# Reading a nanobody interface, one substitution at a time

The target is a leucine-rich repeat protein, shown here as a chain that may be only one domain of the whole. The binder is a nanobody: a single antibody domain that makes contact through three variable loops (CDR1, CDR2 and CDR3) and, here, through part of its framework too. Every structure and every outcome below is computed, not measured in a laboratory.

Target sequence: MIPTDLYRYSPEQRQALADDPTTSPALLRQLAGDSLTWIKVSVASNPSTPEDVLCDLAHTGDTLLRLMIAENPSTPSDLLDELSLTDDPDILFALLTHPHTSDSLARSLGKRLHHIEQARG

Starting nanobody: EVQLQASGGGFVQPGGSLRLSCAASGSFEGIRLVGWFRQAPGKEREFVSAISLRLPSSSYYADSVKGRFTISRDNSKNTVYLQMNSLRAEDTATYYCAPLARHGLGGPYSYWGQGTQVTVSS

Residues are numbered sequentially along each chain, not by an antibody scheme.

The target's site is built mostly from helices, with a few loop residues. It mixes greasy surface (W38, L64, L67, M68, F93) with acidic side chains (E71, D88, D90, E117). In the starting model, the binder's framework residues F37, R45 and W112 rest against target W38, while F47 covers T37 and L64. CDR1 contributes L33, over L67 and M68. CDR2 reaches the acidic part, and L100 of CDR3 meets V41 and L64.

Each trial changes the reference, the best design so far. Before reading a result, try to predict it from the chemistry.

## Trial 1: S58N/G106L

S58, in CDR2, hydrogen-bonds to target D88 and D90, with its backbone also bonding to D90. G106, in CDR3, only grazes D19. What happens when S58 becomes the larger amide N and G106 becomes greasy L?

Result: the pair scores about level with the reference, which stays unchanged. N58 keeps a hydrogen bond to D88 and leans on P89, but its D90 contacts go. L106 finds no lasting partner. The likely reading is that one polar side chain partly stands in for another.

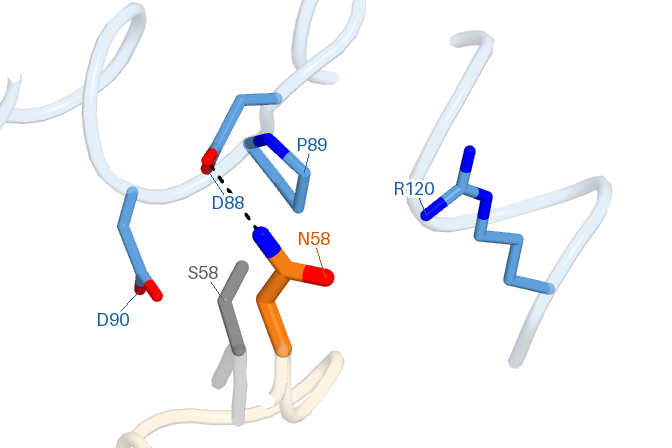
S58N beside target residues D88, P89, D90 and R120, with the old side chain gray, the new one orange and the target blue. Dashes in these pictures mark polar contacts in a single prediction; a bond that most other predictions lack is treated as absent in the text.

## Trial 2: R54L/G107R

R54, in CDR2, forms a salt bridge with target E71 and lies against F93. G107, in CDR3, has no lasting target contact. Can L replace R at 54 while a new positive charge arrives at 107?

Result: this double substitution is predicted to bind worse, so the reference stands. Neither new side chain settles into a reliable position. Losing the positive charge opposite E71 is a plausible cause, though the two changes can't be separated here.

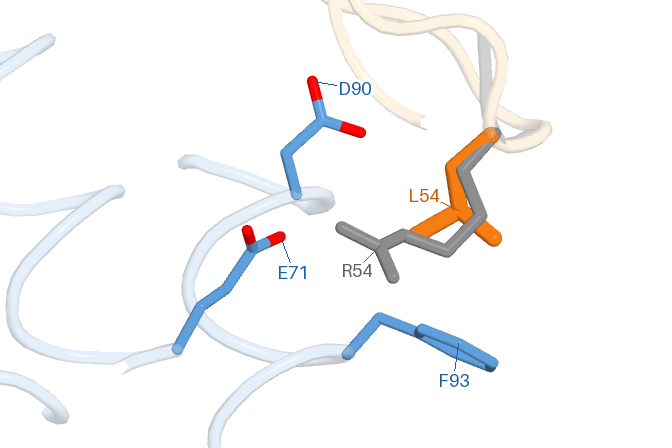
R54L beside target residues E71, D90 and F93.

## Trial 3: S52I

S52, in CDR2, hydrogen-bonds to target D90. Greasy L67 is also nearby. Would a greasy I be a good trade?

Result: the variant scores below the reference and is not kept. I52 does reach L67, but the D90 hydrogen bond disappears and the whole pose shifts. P56 loses P89 and E117, and S58 loses its bond to D88. One greasy contact probably doesn't repay the polar ones lost.

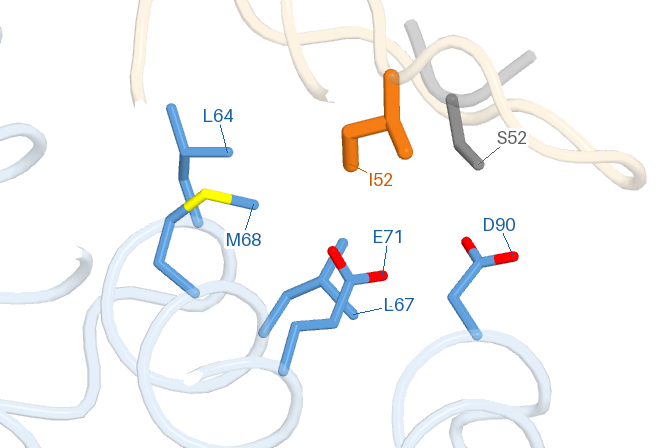
S52I beside target residues L64, L67, M68, E71 and D90.

## Trial 4: S58K

S58 is back in place, bonded to target D88 and D90. Two acids seem to invite a positive charge. Does K improve on the small S?

Result: worse than the reference, by prediction, so S58 remains. K58 has no dependable placement in the model. Opposite charge alone is evidently not enough here; the longer side chain may fit poorly, but the contacts don't settle why.

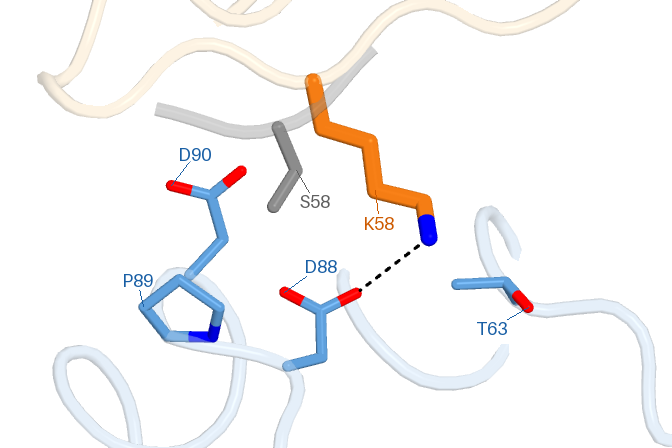
S58K beside target residues T63, D88, P89 and D90.

## Trial 5: R54M

R54 again pairs with target E71 and touches F93. M is long and flexible like R, but uncharged. Is length what matters?

Result: M54 is predicted to bind worse, and the reference keeps R54. The new side chain has no well-defined position. With no other change to blame, the loss of charge facing E71 is a reasonable suspect.

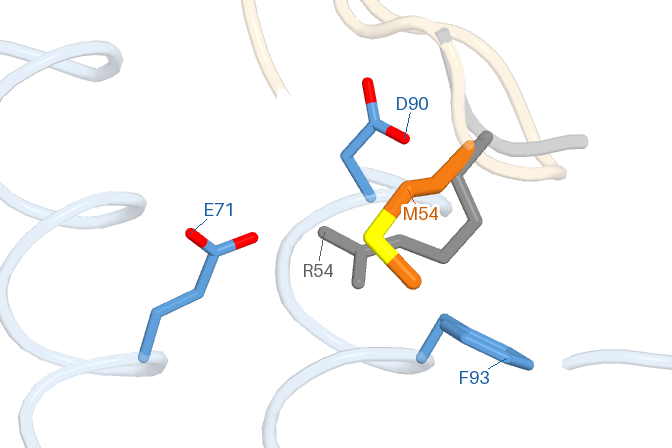
R54M, laid onto the earlier design's pose, beside target residues E71, D90 and F93.

## Trial 6: R54H

The same R54, with its E71 salt bridge and F93 contact, now becomes H, an aromatic ring that is mostly neutral at ordinary pH. Could the ring do enough against F93?

Result: the score again falls below the reference, which is unchanged. H54 does keep the contact with F93, but the salt bridge to E71 is gone. That suggests the charge pairing matters more than the F93 contact alone.

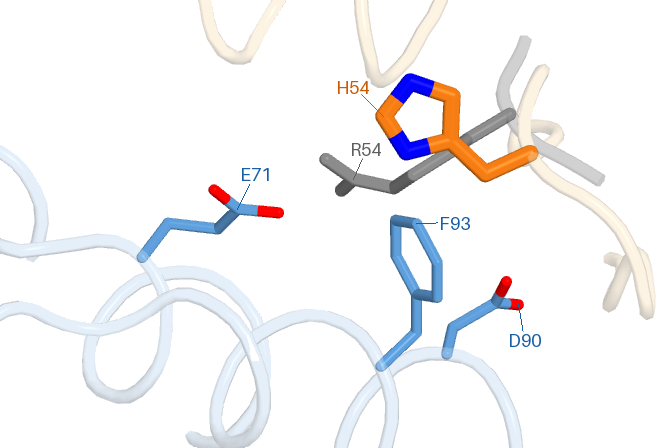
R54H beside target residues E71, D90 and F93.

## Trial 7: L33F

L33, in CDR1, nestles against target L67 and M68. F is also greasy, but bigger and aromatic. Does more surface mean more grip?

Result: the larger side chain is predicted to bind worse and is dropped. F33 touches L67, E71 and D90, and L100 gains M68. But the pose shifts: F47 loses T37, P56 loses P89 and S58 loses its bond to D88. The extra bulk probably disturbs its surroundings.

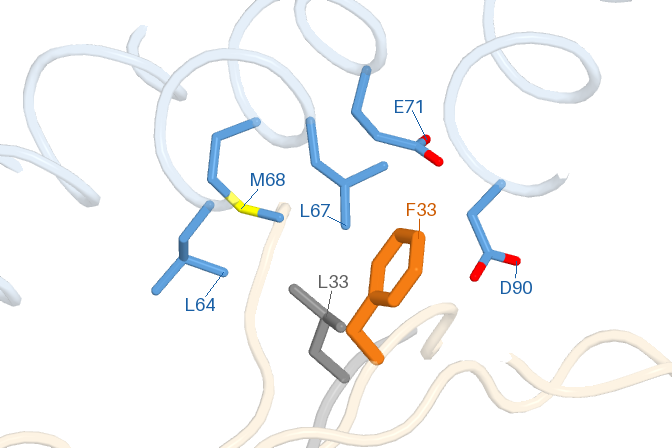
L33F beside target residues L64, L67, M68, E71 and D90.

## Trial 8: R32Q

R32, also in CDR1, comes only marginally close to target E71. Q stays polar but gives up the positive charge. Does so faint a contact matter?

Result: it scores below the reference, so R32 stays. Q32 sits just as marginally near E71, so the contacts themselves hardly change. Removing a positive charge close to an acid may account for the drop.

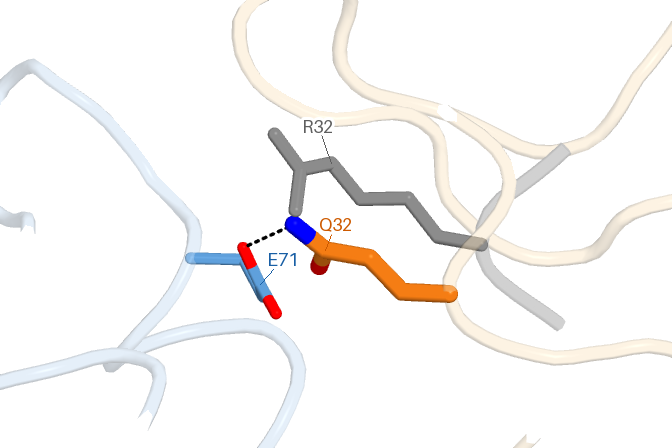
R32Q beside target residue E71.

## Trial 9: S57E/L100E

S57, in CDR2, lightly touches target D90 and R120. L100, in CDR3, covers V41 and L64. Both become the acid E. Will R120 reward the new charge?

Result: the double substitution is predicted to bind worse, and neither change is carried forward. At 57, only the backbone bonds to R120. E100 merely brushes M68, while P56 loses E117 and S58 loses its D90 hydrogen bond. A charge replacing a greasy side chain near V41 and L64 is a likely handicap, but the effects remain entangled.

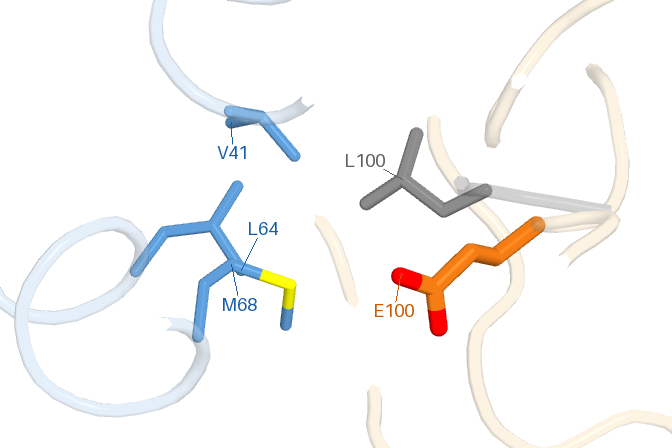
L100E beside target residues V41, L64 and M68.

## Trial 10: R54S/G106F

R54 holds its salt bridge to target E71 and its contact with F93; G106 skims D19. Now 54 becomes the small, polar S and 106 the large, aromatic F. Can a hydrogen bond replace a salt bridge?

Result: below the reference once more, so both original residues stay. S54 does bond to D90, but E71 and F93 are abandoned, F106 finds no lasting contact and the pose shifts. The missing charge is a fair suspect, though F106 may share the blame.

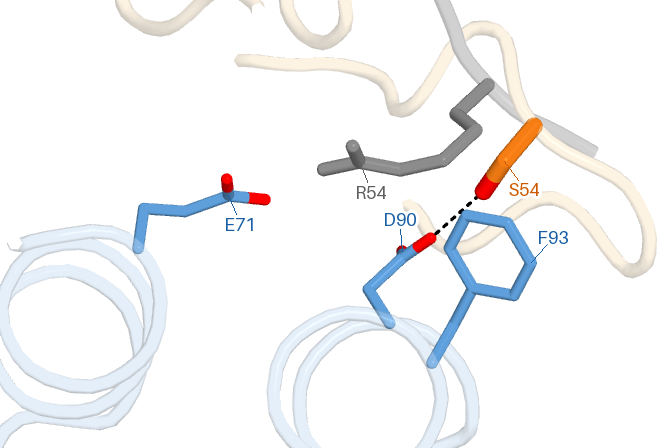
R54S beside target residues E71, D90 and F93.

## Trial 11: P56Y

P56, in CDR2, rests against target P89 and E117. Y is larger, aromatic and able to hydrogen-bond. Does this spot have room for it?

Result: Y56 is predicted to bind better, and the design carrying it becomes the new reference. The ring meets P89, D90, F93, L113 and E117, with a hydrogen bond to E117 and a backbone one to R120. R54 gives up F93 in exchange. Because this is the only change, the gain belongs to it, probably through the broader contact surface.

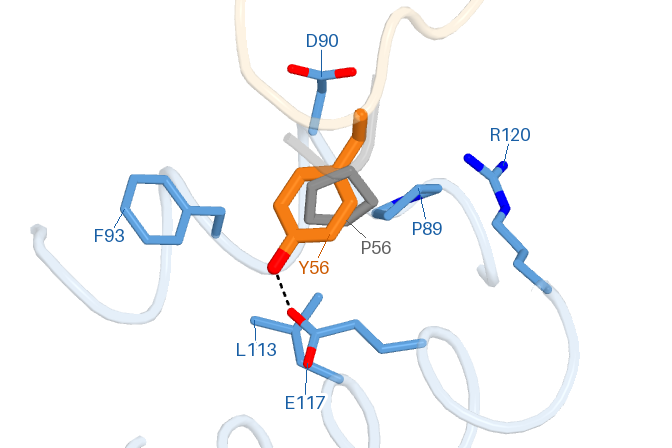
P56Y beside target residues P89, D90, F93, L113, E117 and R120.

## Trial 12: S58T/L100I

With Y56 now in the reference, S58 still bonds to target D88 and D90, while L100 has only light contact with W38, V41 and L64. Both substitutions are modest: T adds a methyl group to S, and I is a reshaped L. Are they harmless?

Result: the pair scores below the reference and is set aside. T58 keeps its bonds to D90 but loses the one to D88, and I100 barely reaches V41. E44 gains P11 and a salt bridge to R14, R54 regains F93, and Y56 loses it. The weakened polar contact at 58 may contribute, but the trial can't assign the cost to either change.

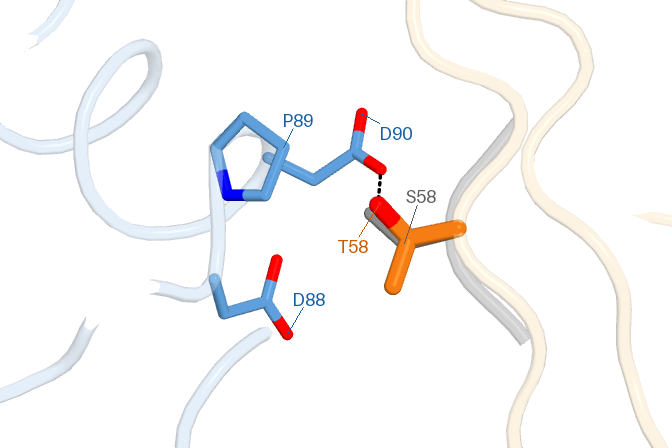
S58T beside target residues D88, P89 and D90.

## Trial 13: G104R

G104, in CDR3, has no lasting contact with the target. R is long and positively charged, and the site is rich in acids. Will it find one?

Result: no real change in score, so the reference keeps G104. R104 makes no lasting contact either, which fits the flat outcome.

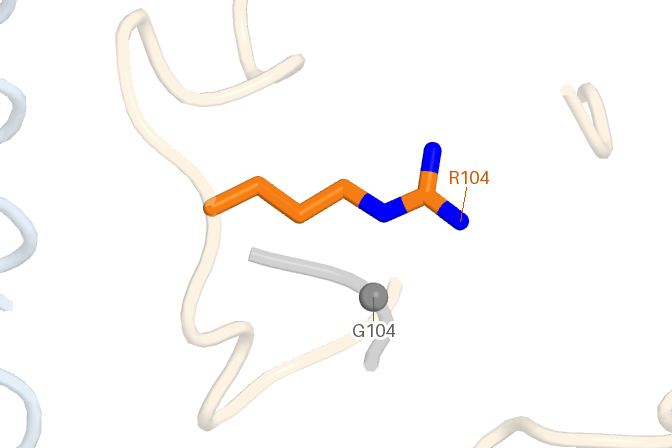
G104R, with the old binder laid onto the new pose; no target residue is close enough to be drawn.

## Trial 14: S52Y

S52 hydrogen-bonds to target D90, and I has already been tried here. Y offers both a ring and a polar group. Does that combination do better?

Result: Y52 scores about the same as the reference, so S52 stays. The new side chain touches L67, E71 and D90 and hydrogen-bonds to E71. Elsewhere R45 pairs with E12, Y109 meets E12, and Y56 gains a backbone bond to D90 but loses F93. That lost contact may offset some of the gains.

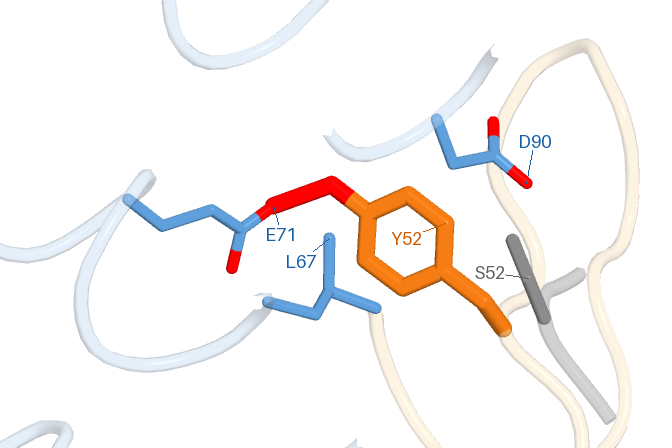
S52Y beside target residues L67, E71 and D90.

## Trial 15: S52R/L55R

S52 is still bonded to target D90, and its CDR2 neighbor L55 has no lasting contact. Both become R, placing two more positive charges near an acidic surface. Help, or crowding?

Result: the double substitution scores above the reference and replaces it, so R52 and R55 join Y56. R52 forms a salt bridge with E71 and lies against D90; R55 rests on F93; Y56 gains a backbone bond to D90. Opposite charges meeting at E71 are a likely contributor, but the shares of R52 and R55 are unknown.

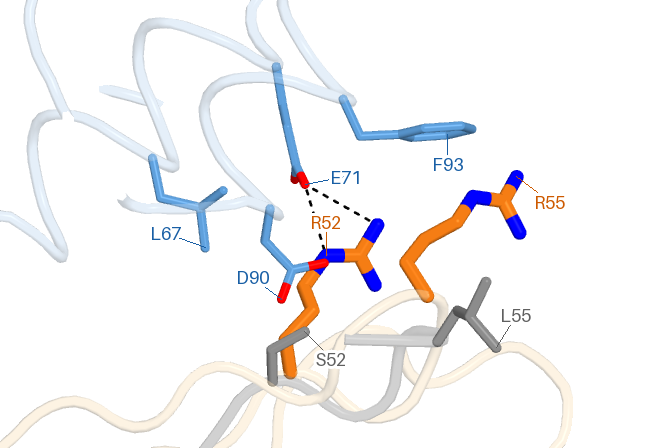
S52R and L55R beside target residues L67, E71, D90 and F93.

## Trial 16: E29D/G104R

E29, in CDR1, and G104, in CDR3, both lack lasting target contacts. D keeps the charge of E on a shorter side chain, and R104 has been seen before. Can changes away from the target matter?

Result: predicted to bind worse, so the reference is unchanged. Neither new residue makes a lasting contact. H103 gains P47 and W112 gains W38, yet L33 loses L67. That loss may matter, but the contacts don't fully explain the drop. R104 was neutral alone in an earlier reference, which casts some suspicion on E29D without proving it.

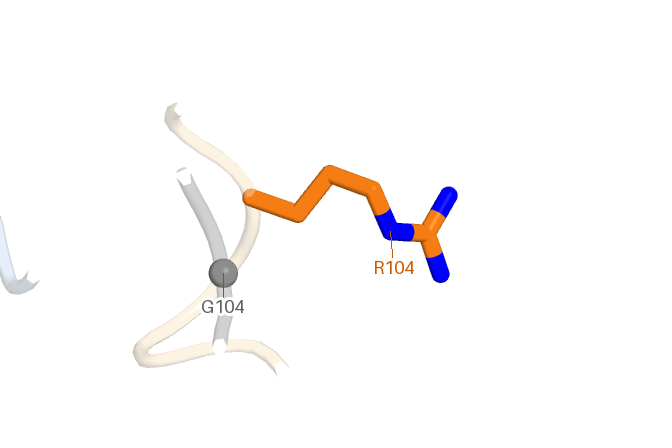
G104R in the double variant with E29D; no target residue is close enough to be drawn.

## The design that emerges

The best design is the one from trial 15, carrying S52R, L55R and P56Y. It scores far above the starting nanobody, and its predicted interface is confident.

Final nanobody: EVQLQASGGGFVQPGGSLRLSCAASGSFEGIRLVGWFRQAPGKEREFVSAIRLRRYSSSYYADSVKGRFTISRDNSKNTVYLQMNSLRAEDTATYYCAPLARHGLGGPYSYWGQGTQVTVSS

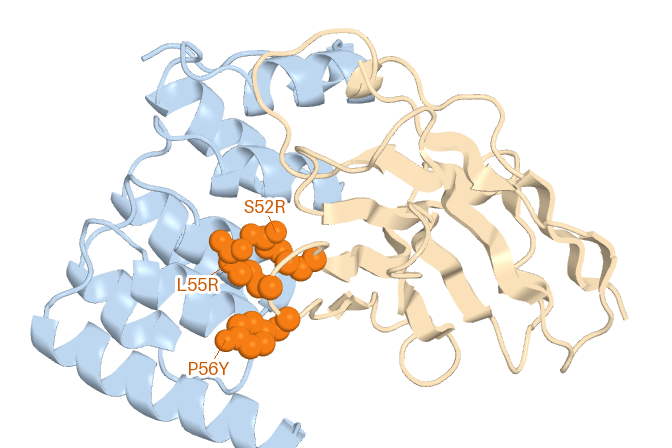
The whole final complex, target pale blue and binder pale orange, with the side chains that differ from the start as orange spheres.

## What this target wants from a binder

The predictions favor a CDR2 that answers the target's acids while covering its greasy patches. Position 56 gives the clearest lesson: a large aromatic side chain with a polar group, Y, spans P89, F93, L113 and E117 better than P does.

Near E71, positive charge is favored. Every replacement of R54 (L, M, H, S) scores lower, two of them as lone changes, all in the starting background. In the final model, R52 and R32 both pair with E71, while R54 no longer shows a clear contact, so its present value is untested. At 52, I is worse, Y is neutral, and R succeeds only in company with R55.

Position 58 favors a small polar side chain bonded to D88 and D90. K is worse; N is neutral and T worse, each with a partner change. L33 suits the L67 and M68 patch better than F. At 100, a greasy L seems preferable near L64, though E and I were each tested only alongside another change.

The framework's F37, R45, F47 and Y60 hold the W38, L64 and D88 side of the interface in the final model, but they were never varied, so keeping them is simply prudent. What the predictions advise against is giving up polar or charged partners for grease, adding bulk that shifts the pose, and expecting a charge to help where it reaches nothing, as at 104.